Q: A tryptophan sits in a cysteine-rich loop at this site on the target, a 2Fe-2S iron-sulfur cluster-binding protein from Actinomycetes.

The target sequence: MGFGEVADGGFEVVLARSAHTVTVTPGESILDALEARGVDAPWMCRSGICGTCETAVIEGDPDHRDNVLSDAERAAGRSIMLCVSRSLSGRLVLDL

The starting minibinder: GISKKIIRKWKKRLKKFKKKHPKKFEKLVRRWKRRSRKERIRLINYVLENLSGEQAAAALIKHAALSRAIGDKKLERLIEELLKNN

Here is the predicted structure of the unmutated complex.
């Protein structure tokens, strides 16, 4: 299911629709990492406030850093803001 | 302030988002509707206090579109005035 540990320097994102895996390094957002690999994802503010980059989470434990989701939505872990949020698990599987 | 060129850029991007991802836009509208007006104003003030010009413009343009979608024309107009003056 992933690495079985909290990622200290980064984490992996599996794109469920393409089966590609993208490594997200500490100095970049998930959105940055996707763009570097030519993966198209919606975005606008890049600041965690507008919600445009919201993406469904199939598996993994998001580290939410947004100002869009409710507390209940964050606890459920079913969505993530690609531009600011990270992962508590070593691996996330996203509906991309 | 925020230039008309920047405003047109983000309005065009928002239009493409609404066309390509209408269900995601509807979800954001529902979230915006469930917030109180006080909460919506608090989020708008957060943008003005914490974001740079272009990032602030992108966020405000989205918040204006959400306000329009829930029928709050006063809030939409307020946000549009903020874009012109900042």
């Amino acid at each position: 299911m992933g690495f079985g540990e909290v990622a200290d320097g980064g984490f992996e994102v599996v794109l469920a629709r393409s089966a590609h895996t993208v490594t997200v390094t500490p100095g970049e957002s998930i959105l940055d990492a996707l763009e570097a690999r030519g993966v198209d994802a919606p975005w606008m503010c890049r600041s965690g406030i507008c919600g445009t980059c919201e993406t469904a989470v199939i598996e993994g434990d998001p580290d939410h850093r947004d100002n869009v989701l409710s507390d209940a939505e964050r606890a459920a872990g079913r969505s993530i803001m690609l531009c600011v949020s990270r992962s508590l698990s070593g691996r996330l599987v996203l509906d991309l | 302030g925020i230039s008309k060129k920047i405003i047109r850029k983000w309005k065009k991007r928002l239009k493409k988002f609404k066309k390509k991802h209408p269900k995601k836009f509807e979800k954001l509208v529902r979230r915006w509707k469930r917030r109180s007006r006080k909460e919506r104003i608090r989020l708008i003030n957060y943008v003005l206090e914490n974001l740079s010009g272009e990032q602030a413009a992108a966020a405000l343009i989205k918040h204006a579109a959400l306000s329009r979608a829930i029928g709050d024309k006063k809030l939409e107009r307020l946000i549009e005035e903020l874009l012109k003056n900042n």

What evidence is there?

A: Structures and binding outcomes alike are computed, with no experiment behind them. Edits always name binder residues.

Q: R13 hydrogen-bonds to the target's W43 backbone and rests against W43 and M44. F17 covers target P42 and T52, and A58 meets target M44 and C45. Does R13Q+F17H+A58V give the target a stronger partner?

A: No, a much weaker one is predicted. Q13 loses steady contact and H17 keeps only target T52, while V58 retains both partners. The shorter glutamine probably cannot reach, though no edit is isolated.

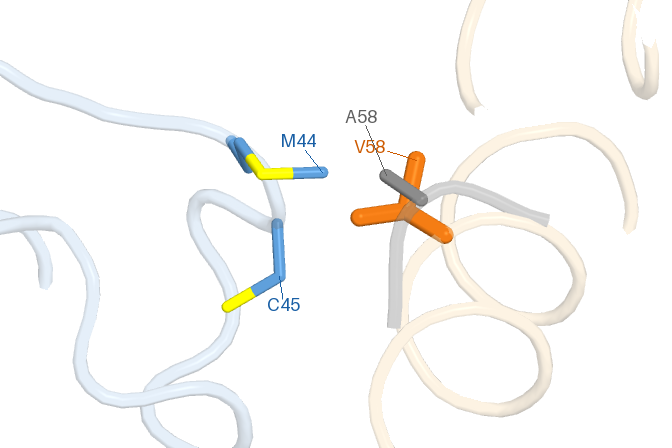
A58V beside target M44 and C45, with the old side chain gray, the new one orange and target residues blue. Only one of the repeated predictions is pictured each time, with dashes for its possible hydrogen bonds; the text follows the consensus of the predictions, so the two can differ.

Q: R31 forms salt bridges with target E54 and E73 and leans on V68, while L51 touches target S47. With R31Q+L51A, which way would binding move?

A: Sharply downward, most likely. No reliable pose emerges. Neutral glutamine cannot balance two glutamates, a plausible cause.

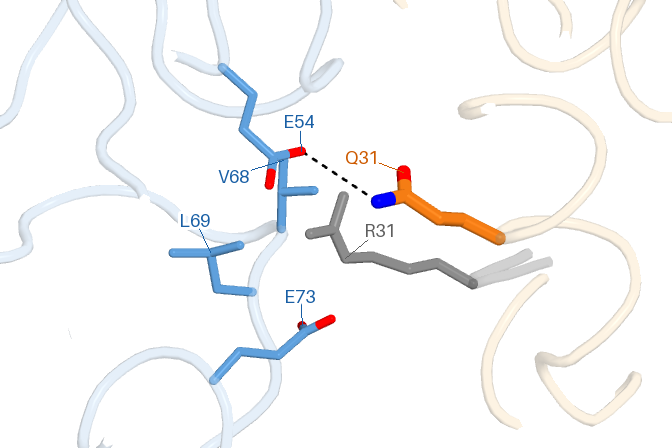
R31Q near target E54, V68, L69 and E73.

Q: Y46 only grazes target I49 and N67. Is R31L+Y46M+A58V, which also replaces that bridging arginine and the alanine by target M44, expected to increase affinity?

A: No, a large decrease is expected, again without a trustworthy pose. Loss of R31 is the shared suspect.

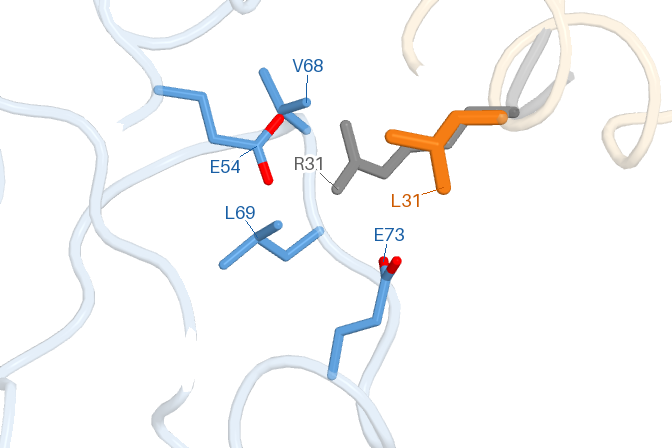
R31L laid onto the earlier pose, near target E54, V68, L69 and E73.

Q: Does R13Y+R31Y+L51P, at the contacts with target W43, the glutamates and S47, weaken or strengthen the grip?

A: It greatly weakens the predicted grip. Y13 keeps the backbone bond but stops packing against target W43, and P51 loses contact. Y31 hydrogen-bonds to target E54, apparently a poor substitute for two salt bridges.

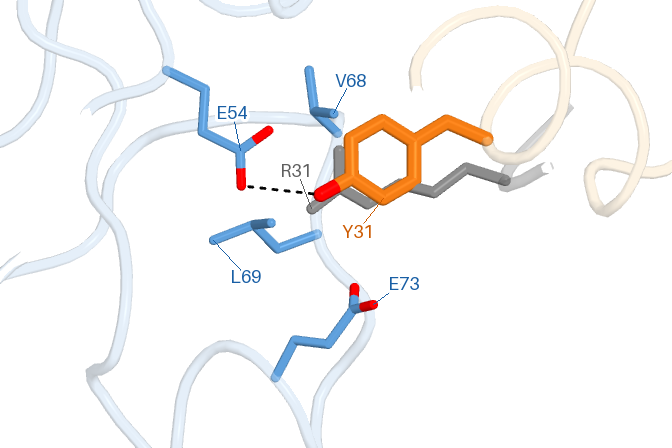
R31Y near target E54, V68, L69 and E73.

Q: H21 lies against target P42, and Q55 hydrogen-bonds to target S47. What happens to affinity with H21Y+Q55N?

A: Predicted affinity rises, and this becomes the parent sequence. Y21 stays on the proline, N55 skims target C45, R46 and S47, and binder Y46 settles onto target I49. The larger ring may cover proline better, but the edits share the credit.

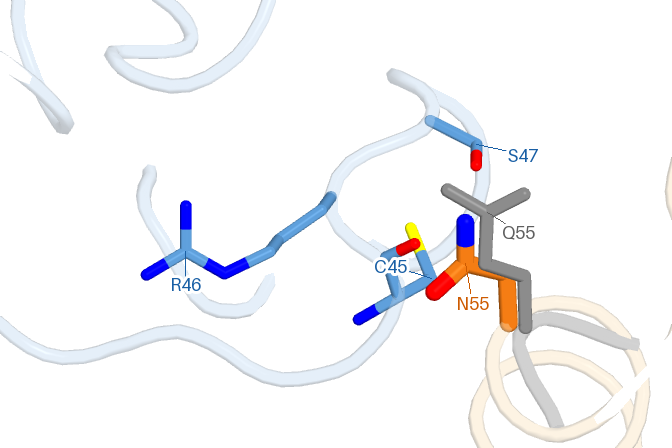
Q55N beside target C45, R46 and S47.

Q: In this parent, K27 forms a salt bridge with target E54 and hydrogen-bonds to S79. Does R13A+K27I+A58G, also changing both sides of target M44, make a stronger partner?

A: No, a weaker one in the model. A13 and I27 make no lasting contact, and G58 hardly reaches target M44. Lost charge and packing probably both matter.

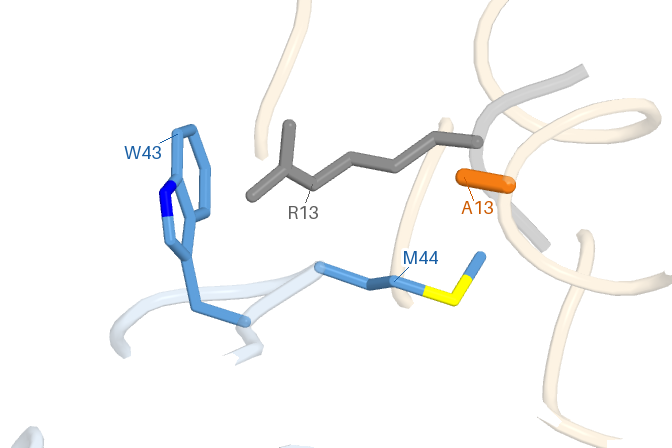
R13A beside target W43 and M44.

Q: R35 hydrogen-bonds to the target's V68 backbone, while V29 and L66 have no steady contact. Where would V29A+R35Y+L66Y move binding?

A: Downward, most likely. Y35 keeps the bond and Y66 adds one to the target's C50 backbone, although binder K27 no longer packs against target E54. The contacts don't clearly explain the decline.

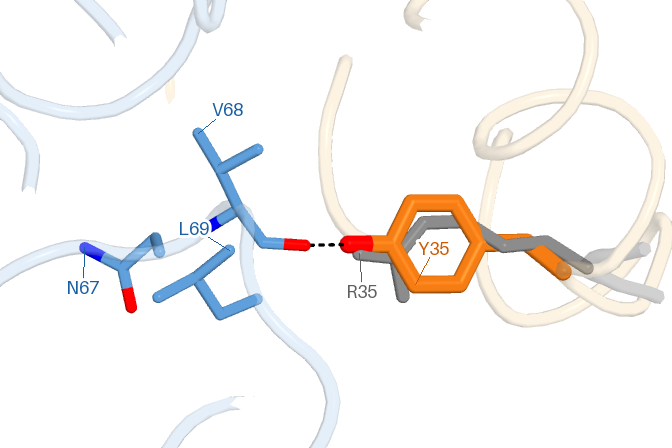
R35Y near target N67, V68 and L69.

Q: Is R13K+L66Y, changing the arginine on target W43 and that noncontacting leucine, expected to increase affinity?

A: No, a decrease is expected. Y66 again bonds to target C50. K13 keeps the packing but loses the backbone bond, suggesting that charge alone is insufficient, though L66Y could also be responsible.

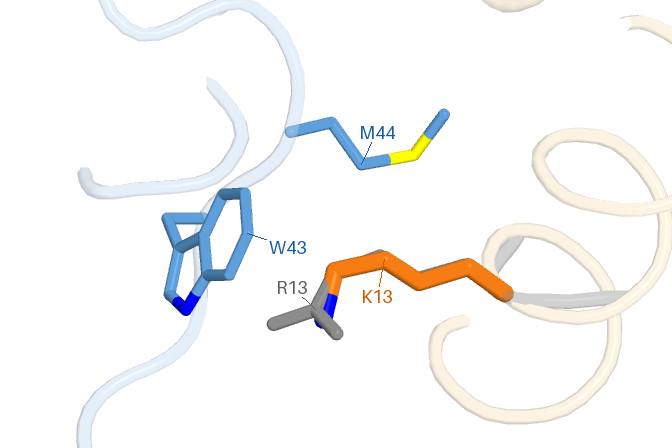
R13K beside target W43 and M44.

Q: H63 hydrogen-bonds to the target's I49 backbone, and A58 still meets target M44 and C45. Does A58G+H63F weaken or strengthen the grip?

A: It weakens the modelled grip considerably. F63 lies against target I49 and C50 but cannot supply the bond, and G58 scarcely touches M44. Glycine may also loosen the binder's fourth helix.

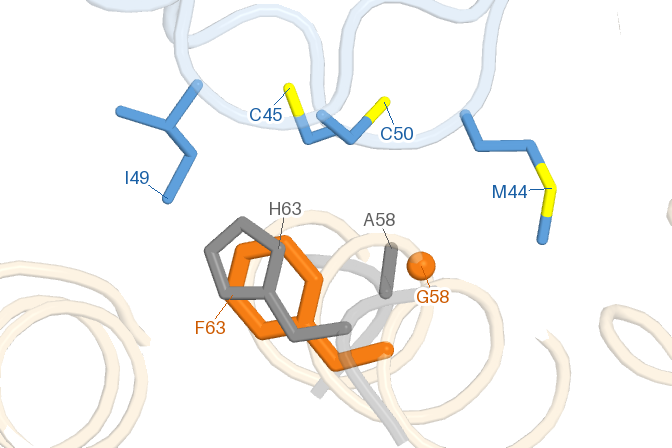
H63F and A58G near target M44, C45, I49 and C50.

Q: L14 touches target M44, while I41 and the binder's own E54 have no steady contact. What happens to affinity with L14A+I41L+E54P?

A: Computed affinity rises, making this the parent sequence. A14 still meets target M44, and L41 and P54 stay off the interface. The contacts offer no explanation, though proline may suit the start of the fourth helix.

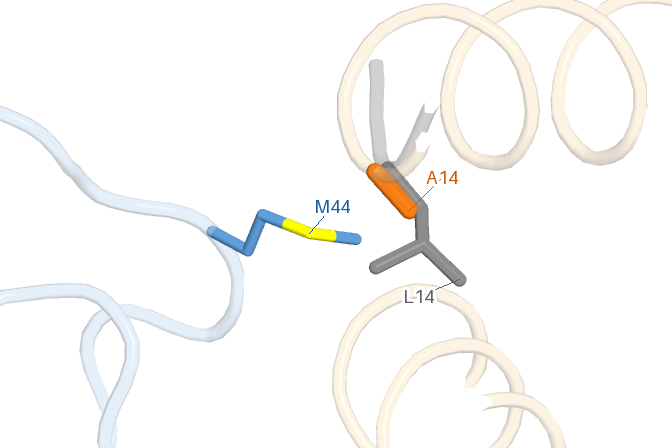
L14A beside target M44.

Q: L43 rests on target I49, N55 now packs against target C45, and A65 has no steady contact. Does L43F+N55Q+A65G make a stronger partner?

A: No, a weaker one is predicted. F43 stays on target I49, Q55 shifts to target S47, and G65 remains uninvolved. Binder V47 and H63 lose their hold on I49, perhaps displaced by the bulkier ring.

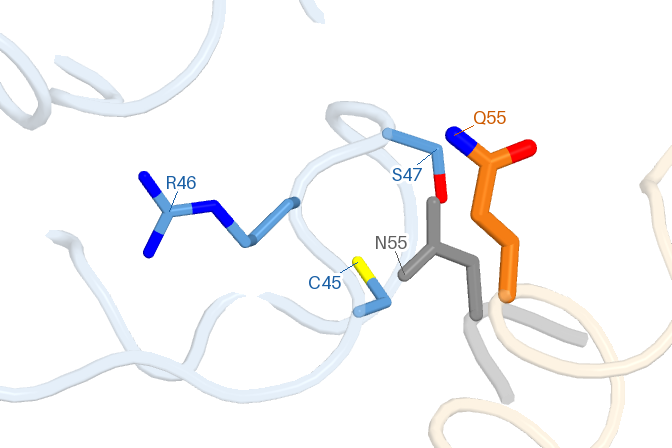
N55Q beside target C45, R46 and S47.

Q: K20 pairs with target D40, and K27 with target E54 and S79. Which way would K20R+K27E move binding?

A: Downward, most likely. R20 preserves its salt bridge, but E27 loses its partners and sits near target E73. Repulsion is the probable cost, even though binder R30 now pairs with E73.

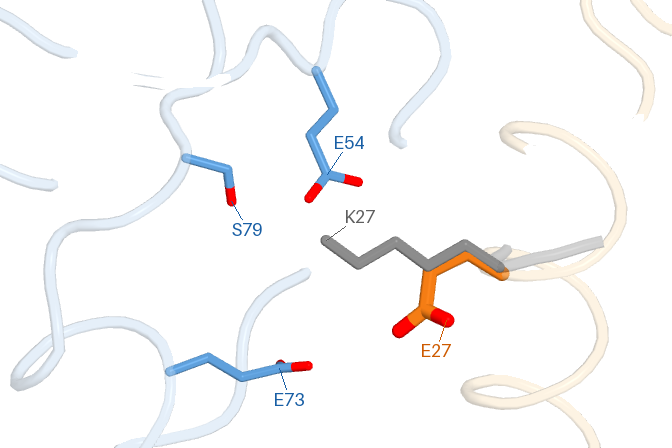
K27E near target E54, E73 and S79.

Q: F17 covers target P42 and T52, L51 meets S47, and N55 meets C45. Is F17W+L51Q+N55R expected to increase affinity?

A: No, a large decrease is expected. W17 bonds to the target's T52 backbone but leaves P42, Q51 bonds to target S47, and R55 only brushes the loop. The salt bridge to target D40 also disappears, so the larger side chains may disturb the fit.

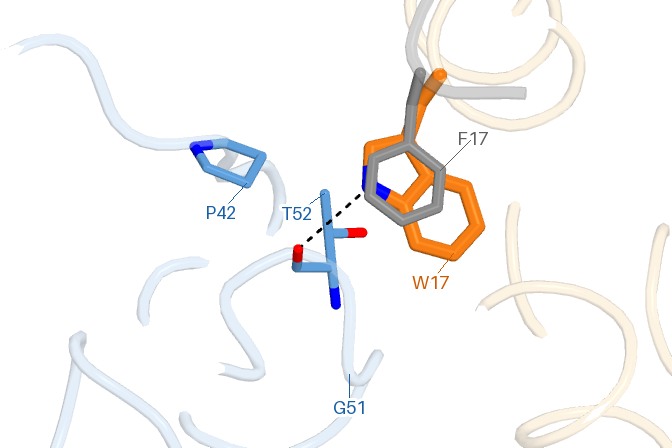
F17W near target P42, G51 and T52.

Q: K27 and R31 hold the target's glutamates, and Y46 lies on target I49. Does K27E+R31N+Y46D weaken or strengthen the grip?

A: It severely weakens the predicted grip, leaving no dependable pose. Removing two positive charges and adding two negative ones probably clashes with this acidic surface.

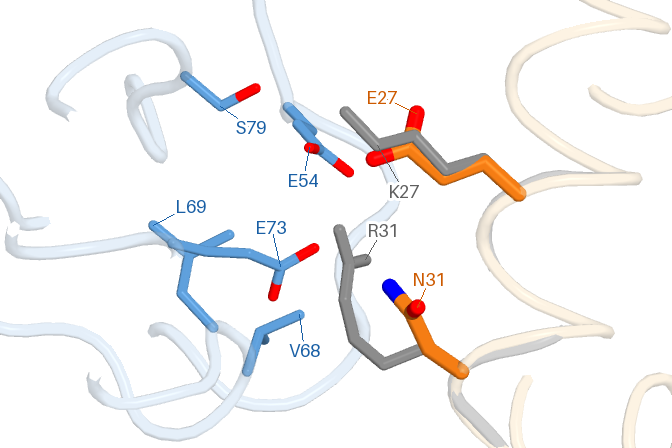
R31N and K27E laid onto the earlier pose, near target E54, V68, L69, E73 and S79.

Q: What happens to affinity with F17E+K27H, replacing the ring on target P42 and T52 and the lysine on target E54?

A: Modelled affinity falls. E17 keeps both contacts, but a carboxylate presumably suits proline less than a ring does. H27 offers target E54 a hydrogen bond in place of the salt bridge.

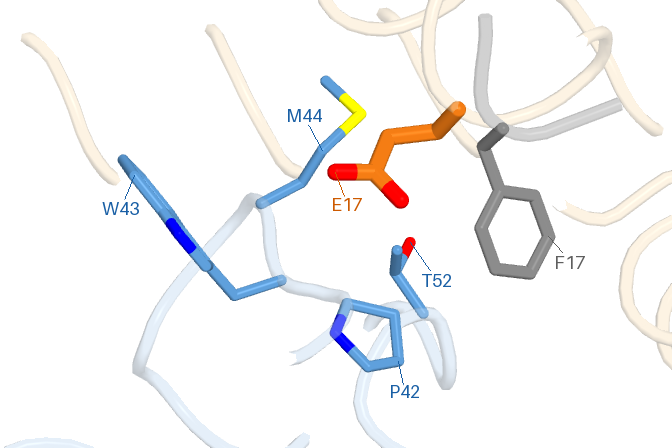
F17E near target P42, W43, M44 and T52.

Q: K62 packs against target C50 and hydrogen-bonds to T52. Does R31K+L43K+K62R, also changing the contacts with the target's glutamates and I49, make a stronger partner?

A: No, a far weaker one is predicted. R62 keeps its contacts, and K31 keeps both salt bridges but leaves target V68. K43 abandons target I49 for the N67 backbone. Lost hydrophobic packing may be the cost.

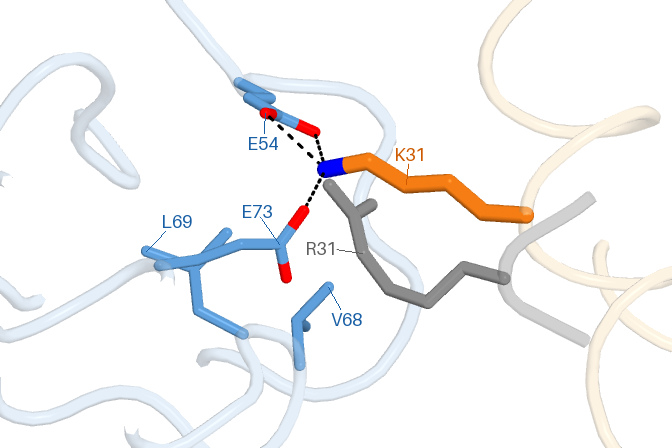
R31K near target E54, V68, L69 and E73.

Q: Which design is best overall?

A: The parent sequence from round ten, carrying H21Y+Q55N and L14A+I41L+E54P. It has a confidently modelled interface and is predicted to bind better than the start.

Its sequence: GISKKIIRKWKKRAKKFKKKYPKKFEKLVRRWKRRSRKERLRLINYVLENLSGPNAAAALIKHAALSRAIGDKKLERLIEELLKNN

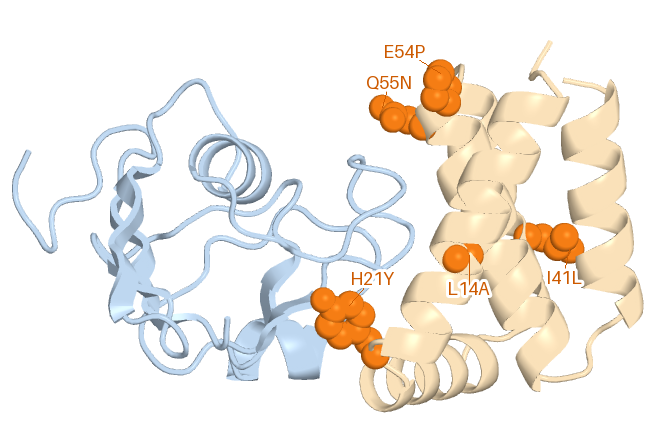
The final complex, with the target pale blue, the binder pale orange and side chains that differ from the start as orange spheres.

Q: What does this target want from a binder?

A: Every round combines edits, so individual preferences are inferred. The predictions favor positive side chains facing the target's acids: binder R31 between target E54 and E73, K27 at E54, and lysine or arginine at position 20 for D40. Every round replacing R31 fares far worse.

Along the target's loop, they favor binder W10 and R13 against W43, aromatic F17 and Y21 over P42, and small A14 and A58 beside M44. Binder L43, Y46 and V47 give target I49 hydrophobic cover, N55 fits by target C45, and H63 and K62 hydrogen-bond to target I49 and T52.

They disfavor acids at binder position 27, glycine at 58, and new hydrogen bonds gained at the expense of existing packing or salt bridges.